# Substitutions in a minibinder against a Paenibacillus DinB-like protein

A loop phenylalanine was the most distinctive residue of the site studied on this DinB-like domain-containing protein from Paenibacillus. In the starting model, two helices of a 72-residue minibinder gathered around it.

Target sequence: MRETFVFETLGKHRSRLLKLVEECSINKRSIVPEHFNNNLHWQIGHVLVMTEQLIFGLINQNSALPVHYSKFFRSGTRPTDWEEDAPDWDLLVIQLKEQPDRIQERFQNKLEMPVKENFLKAECTEEVIISSVLHEVNHIGNISTMLKLLHV

Starting binder: MELTAAERYEAAKRRFVELVREAVERGLAKKASRFTDEEIEEFFDQAAMLYDPDIPDELEALIDDVRDFLLE

This is the structural model for those sequences.
């Protein structure tokens, strides 16, 4: 796969996520819509944390995110179980904007580098990034659906 | 008092790690013996990227796939 396509695809979908987030009014961020078990605040935090853990974690690189984010946003968590204030929405948005550039800066010209054994069976950095983008696209679908439910 | 979906997920992951450790101790899971409990939890969380663990049948499928992955 062309390296430029990999990073452009990551950036394009992140930009789409951020455009949807721009549409989200403050009062809708914490609402758990009918048929969901989480909210928009959780969704954006989940994309941020899982992208970071997957891409930087499988390549044994240090995360730039606070360690405590995982307890709010990792798989299996939900906002109704949060025991303290979750990381701030505006900070999450800044971190989401910065993350694609951090990924490209760290891994450009290194997409063939091997990764740790993982359930997704990714064998190199390129495959990890693509797996992460596929996961993000699924959550963009969730975010888009939540926004539709909250606007109707 | 019923468990929430998050409580079910965390309980399933915790029980899964226990079962993997028991199998390793009995010599029945050679691949899994190479991994820490934390790494096994990471595999479980990675599988949850492919499934919706809030749906019971999908949580069951997730568990089955991680087990098969570790028994290869």
């Amino acid at each position: 796969m062309r390296e430029t396509f990999v990073f452009e695809t990551l950036g394009k979908h992140r930009s789409r996520l951020l455009k949807l987030v721009e549409e989200c009014s403050i009062n809708k961020r914490s609402i758990v819509p009918e048929h969901f078990n989480n909210n928009l605040h959780w969704q954006i935090g989940h994309v941020l944390v899982m992208t970071e853990q997957l891409i930087f974690g499988l390549i044994n690189q240090n995360s730039a995110l606070p360690v405590h984010y995982s307890k709010f946003f990792r798989s299996g968590t939900r906002p109704t179980d949060w025991e303290e204030d979750a990381p701030d929405w505006d900070l999450l948005v800044i971190q989401l904007k910065e993350q694609p550039d951090r990924i490209q800066e760290r891994f450009q010209n290194k997409l063939e580098m091997p990764v740790k054994e993982n359930f997704l069976k990714a064998e190199c950095t390129e495959e990890v990034i693509i797996s992460s983008v596929l996961h993000e696209v699924n959550h963009i679908g969730n975010i888009s659906t939540m926004l539709k439910l909250l606007h109707v | 008092m019923e468990l929430t979906a998050a409580e079910r997920y965390e309980a399933a992951k915790r029980r899964f790690v226990e079962l993997v450790r028991e199998a390793v101790e009995r010599g029945l899971a050679k691949k899994a013996s190479r991994f820490t409990d934390e790494e096994i939890e990471e595999f479980f969380d990675q599988a949850a990227m492919l499934y919706d663990p809030d749906i019971p049948d999908e949580l069951e499928a997730l568990i089955d796939d991680v087990r098969d992955f570790l028994l290869e």

The phenylalanine, target Phe119, met binder helices 3 and 4 and belonged to a loop that also carried the charged Lys116, Glu117 and Lys121. Binder helix 1 lay against a second target loop, from Arg74 to Arg78. All structures and binding effects described here came from computation rather than experiment. Each mutant was made from, and compared with, the current lead, meaning the best design up to that point.

## Phe43Lys

Binder Phe43, in helix 3, rested against target Glu117, Asn118 and Phe119. With lysine in its place, the mutant ranked far lower than the starting design. It could not be placed reliably on the target, probably because a flexible, charged chain was a poor substitute for an aromatic surface beside Phe119.

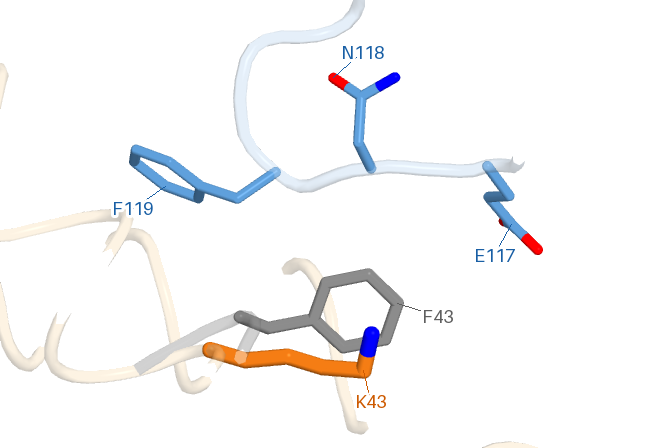
Phe43Lys beside target Glu117, Asn118 and Phe119, with the old side chain gray, the new one orange and target residues blue. Throughout, dashed lines are the polar contacts of just the one model drawn; the discussion ignores those that don't recur across predictions.

## Ala47Val and Leu50Phe

These substitutions enlarged two helix 3 residues that touched target Phe119, with Leu50 also reaching target Leu120. The mutant was predicted to bind worse. Phe50 extended to target Ser131 and His135, but contacts elsewhere disappeared, including the salt bridge from binder Glu42 to target Lys116. The combined bulk may have shifted the helix against the loop.

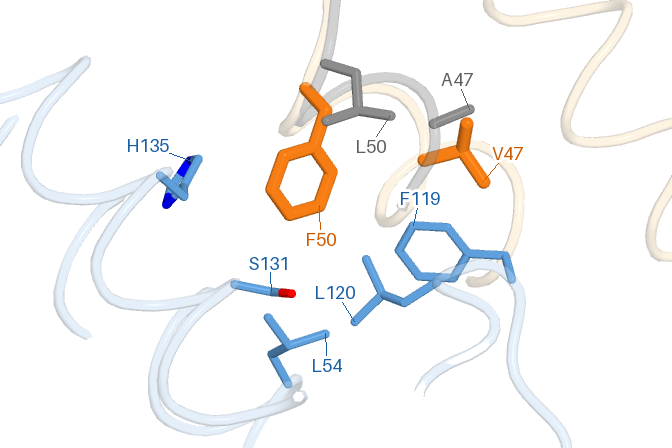
Ala47Val and Leu50Phe with target Leu54, Phe119, Leu120, Ser131 and His135.

## Asp65Ala

In helix 4, binder Asp65 lay against target Phe119 and was shortened to alanine. The mutant came out ahead in the prediction and became the current lead. Ala65 kept the contact, suggesting that a methyl group suited the ring better than a carboxylate, which is costly to withdraw from water.

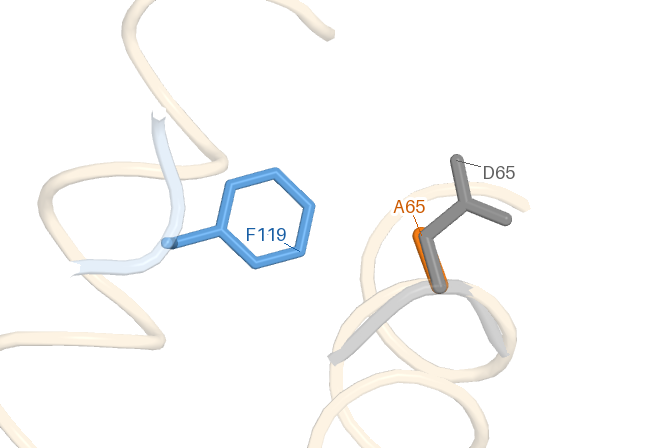
Asp65Ala next to target Phe119.

## Ala5Gln

Glutamine replaced binder Ala5, a helix 1 residue without a persistent target contact. The mutant ranked about level with the current lead and was not retained. Gln5 met target Arg78 as binder Ala6 left it, and binder Thr4 reached target Asp81, an exchange that apparently brought little net benefit.

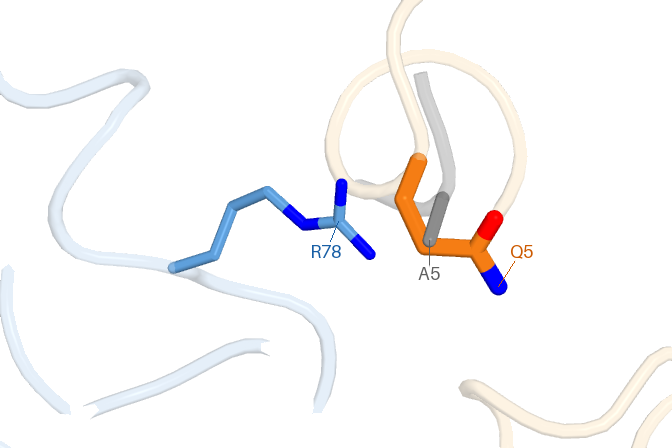
Ala5Gln next to target Arg78.

## Gln46Asn and Ala48Pro

Both substitutions fell in helix 3, where Gln46 touched target Asn118 and Phe119 and hydrogen-bonded to the latter's backbone, while Ala48 grazed target Ser75. Together they were predicted to impair binding severely. No dependable bound arrangement emerged. Asparagine may have been too short for the hydrogen bond, and proline may have distorted the helix, but their effects could not be separated.

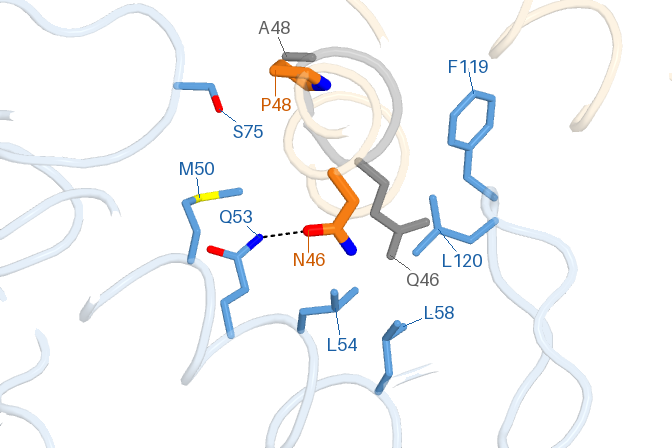
Gln46Asn and Ala48Pro among target residues including Met50, Leu54, Ser75 and Phe119.

## Tyr9Ala and Lys31Gln

Binder Tyr9, in helix 1, covered target Ser75 and Gly76, while Lys31, in helix 2, formed a salt bridge with target Glu117. The mutant carrying alanine and glutamine at these positions was expected to be a much weaker binder. Neither new residue held a target contact, so lost packing, lost charge pairing or both could have been responsible.

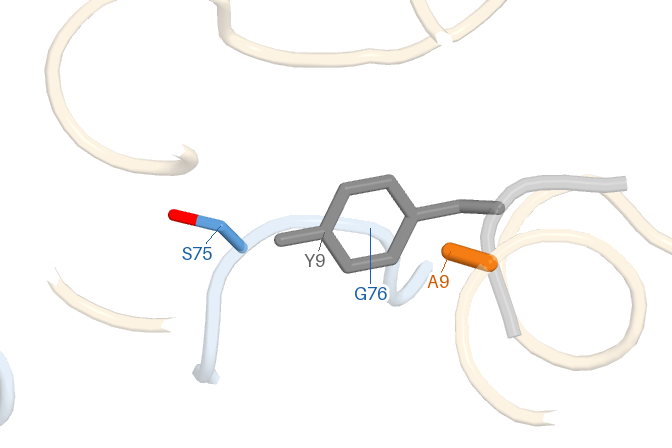
Tyr9Ala with target Ser75 and Gly76.

## Phe35Tyr and Val66Ala

This mutant added a hydroxyl to binder Phe35, a loop residue against target Glu117, and trimmed Val66, which met target Phe119 from helix 4. It fell far behind in the prediction. Tyr35 hydrogen-bonded to Glu117, but Ala66 scarcely reached Phe119. Thinner hydrophobic cover around the ring plausibly outweighed the new bond.

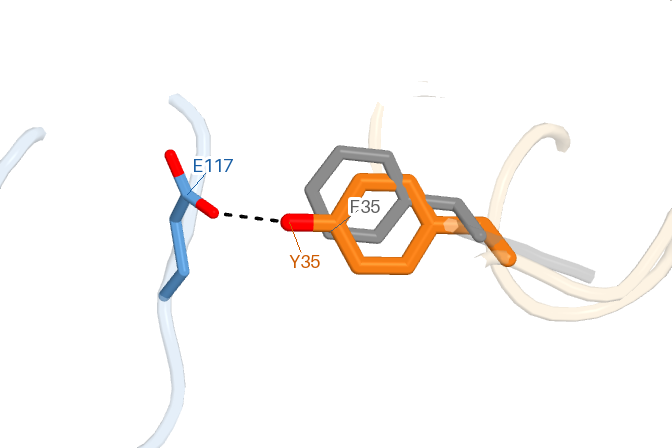
Phe35Tyr beside target Glu117.

## Ala47Leu and Leu50Lys

In helix 3, leucine replaced Ala47 beside target Phe119, and lysine replaced Leu50 beside target Phe119 and Leu120. The mutant ranked far below the current lead. Its position on the target was uncertain, leaving crowding at binder position 47 and a charge against a nonpolar patch as possible explanations.

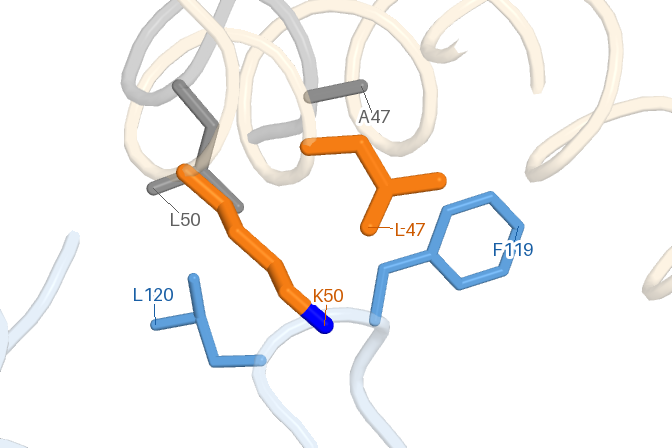
Ala47Leu and Leu50Lys with target Phe119 and Leu120.

## Phe35Tyr and Phe69Tyr

Two binder phenylalanines became tyrosines: Phe35, against target Glu117, and Phe69 in helix 4, against target Glu117, Asn118, Phe119 and Lys121. The pair was predicted to impair binding. Both tyrosines hydrogen-bonded to Glu117, and Tyr69 also bonded to the Asn118 backbone, while helix 1 contacts shifted. The new bonds may not have repaid the cost of taking polar groups out of water.

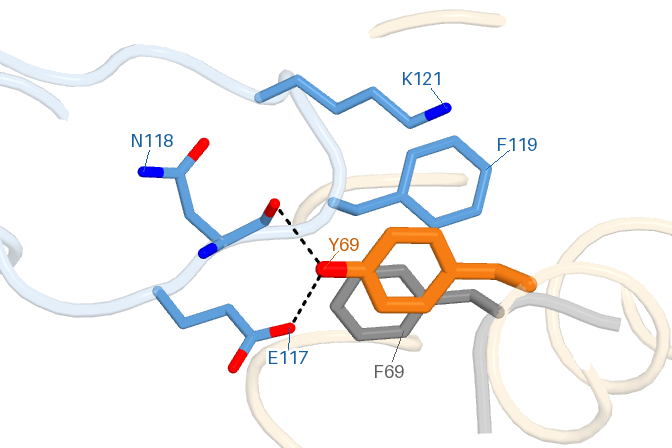
Phe69Tyr with target Glu117, Asn118, Phe119 and Lys121.

## Ala47Met

Binder Ala47, adjoining target Phe119, was changed on its own to methionine. The mutant was predicted to bind far worse. Met47 still touched the ring, but binder Ala65 lost it, and binder Phe69 lost target Glu117. The longer chain probably occupied space that Phe119 needed, consistent with the earlier mutants containing valine or leucine here.

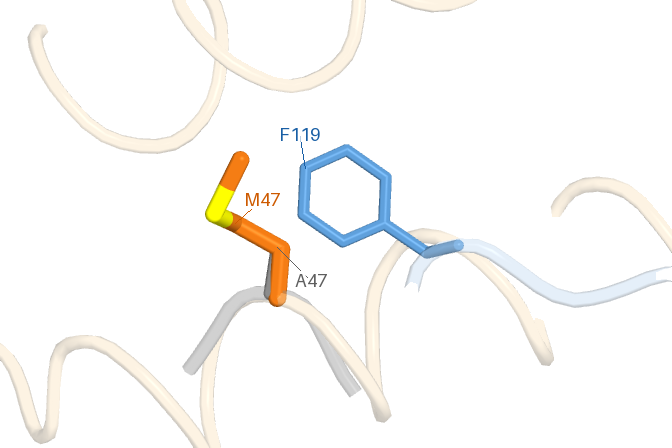
Ala47Met beside target Phe119.

## Ala11Leu

Leucine was introduced at binder Ala11, a helix 1 position that made no lasting contact with the target. Predicted binding was essentially unchanged, and the current lead was kept. Leu11 also stayed clear of the target, so its added nonpolar surface presumably had nothing to engage there.

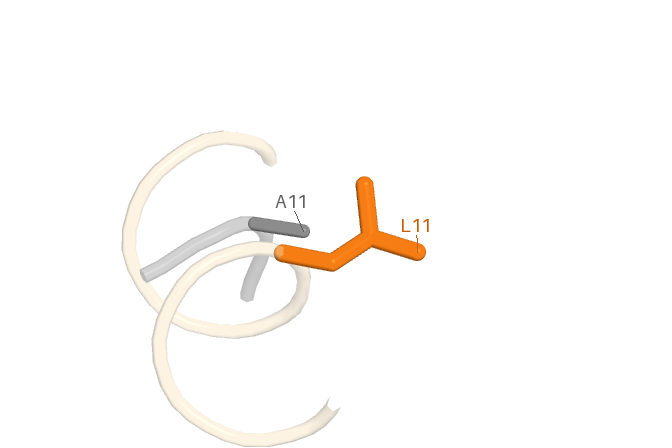
Ala11Leu, with no target residue near enough to be drawn.

## Asp54Tyr and Ala65Ile

Binder Asp54, a loop residue hydrogen-bonded to target Asn37, became tyrosine, while Ala65, against target Phe119, became isoleucine. This combination ranked much lower. Tyr54 leaned on Asn37 and hydrogen-bonded to target Asn38, and Ile65 still met Phe119, but binder Phe69 lost target Glu117. Crowding at position 65 or removal of an acid near target Arg78 could each have contributed.

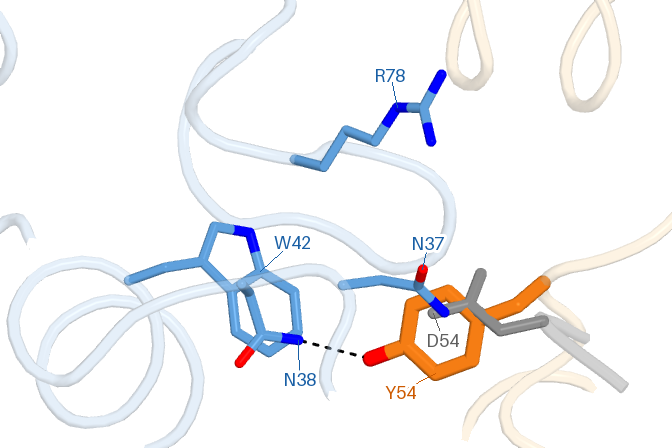
Asp54Tyr with target Asn37, Asn38, Trp42 and Arg78.

## Phe43Val and Ala47Trp

These substitutions moved bulk along helix 3, shrinking Phe43, which touched target Asn118 and Phe119, and enlarging Ala47, which also touched Phe119. The result was expected to be a far weaker binder. No trustworthy complex was obtained, which suggested that a ring at position 47 could not stand in for the one removed a turn earlier.

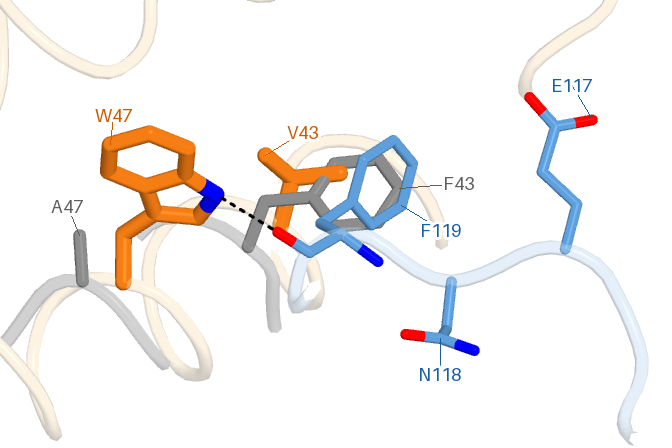
Phe43Val and Ala47Trp with target Glu117, Asn118 and Phe119.

## Ala48Leu

Binder Ala48, in helix 3, only brushed target Ser75 before its replacement by leucine. The mutant came out far behind in the prediction. Leu48 pressed against Ser75, and binder Phe69 lost target Glu117. These modest changes did not explain so large an effect, although leucine may have hindered the helix from seating closely.

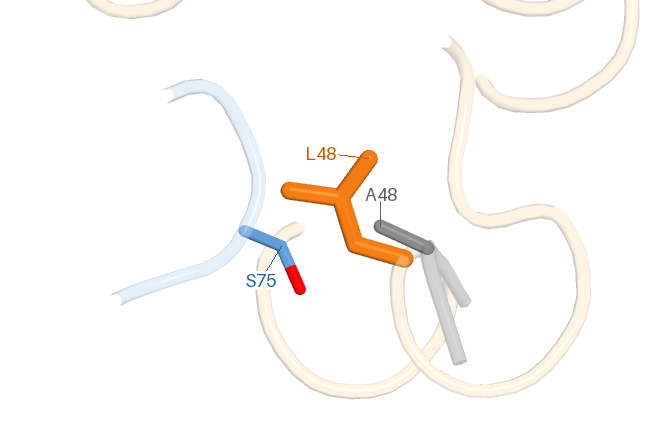
Ala48Leu next to target Ser75.

## Ala6Ser and Phe35Tyr

Hydroxyls were added to binder Ala6, which touched target Arg78 from helix 1, and to Phe35, beside target Glu117. The mutant was predicted to bind better and became the current lead. Ser6 hydrogen-bonded to target Arg74, and its backbone bonded to that of target Gly76. Tyr35 kept its packing against Glu117 and added a hydrogen bond, although binder Lys31 lost its salt bridge there.

Polar anchoring on both loops may have produced the gain. Neither substitution was tested alone, and Phe35Tyr had also appeared in lower-ranking pairs, so the credit belonged to the combination.

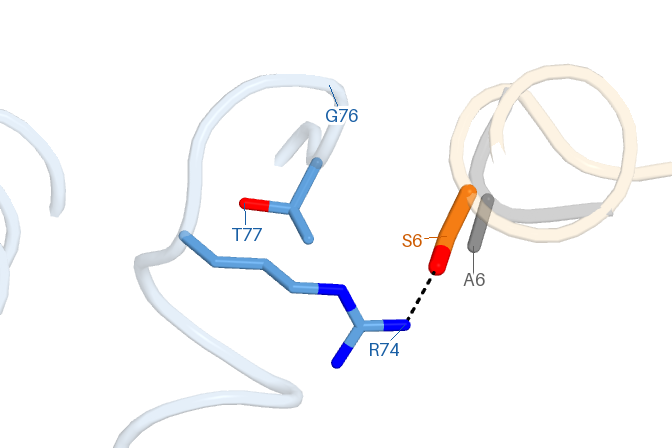
Ala6Ser with target Arg74, Gly76 and Thr77, the old binder laid onto the new pose.

## Ile40Tyr and Leu59Asp

Binder Ile40, in helix 3, and Leu59, in helix 4, had no regular contact with the target. Changing them to tyrosine and aspartate was predicted to impair binding greatly. Neither new residue engaged the target, yet binder Ser6 lost both its hydrogen bonds to it. The effect was probably indirect, perhaps through disturbed packing between the binder's own helices.

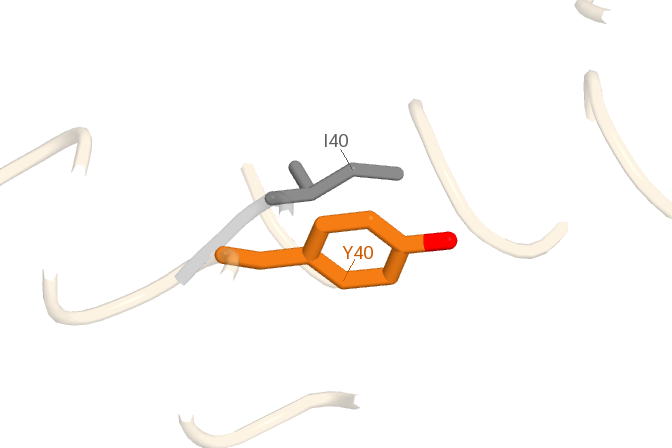
Ile40Tyr, with no target residue within drawing range.

## The resulting design

The best design carried Ala6Ser, Phe35Tyr and Asp65Ala. It ranked far higher than the starting binder, and its interface was predicted with confidence.

Final binder: MELTASERYEAAKRRFVELVREAVERGLAKKASRYTDEEIEEFFDQAAMLYDPDIPDELEALIDAVRDFLLE

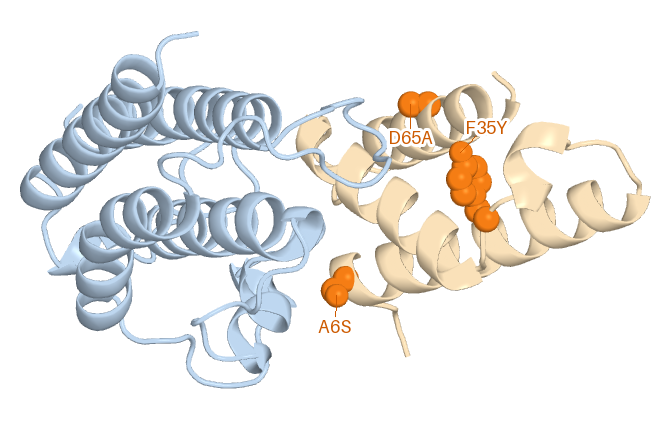
The whole final complex, with the target pale blue, the binder pale orange and the side chains from Ala6Ser, Phe35Tyr and Asp65Ala as orange spheres.

## What the predictions favored

Above all, the predictions favored a close-fitting nonpolar pocket for target Phe119. On the binder, this meant aromatic Phe43 and Phe69, aliphatic Leu50 and Val66, and alanines at positions 47 and 65, with Gln46 reaching the loop's backbone. Single substitutions supported the preferences at 43, 47 and 65, whereas the others rested on paired changes. Binder Met49, against target Met50, Leu54 and His135, was never varied, nor were binder Glu42 and Glu72, which paired with target Lys116 and Lys121.

Outside the pocket, the favored binder combined Ser6, bonding to target Arg74 and Gly76, with Tyr35, bonding to target Glu117. It also kept Tyr9, a small residue at 48 beside target Ser75, and an acid at 54 facing target Arg78. The predictions argued against charge within the pocket, bulk at 47 or 48 and, less certainly, proline in helix 3 or polar replacements at 40 and 59. Extra contacts alone were a poor guide, since several mutants gained hydrogen bonds and still ranked lower.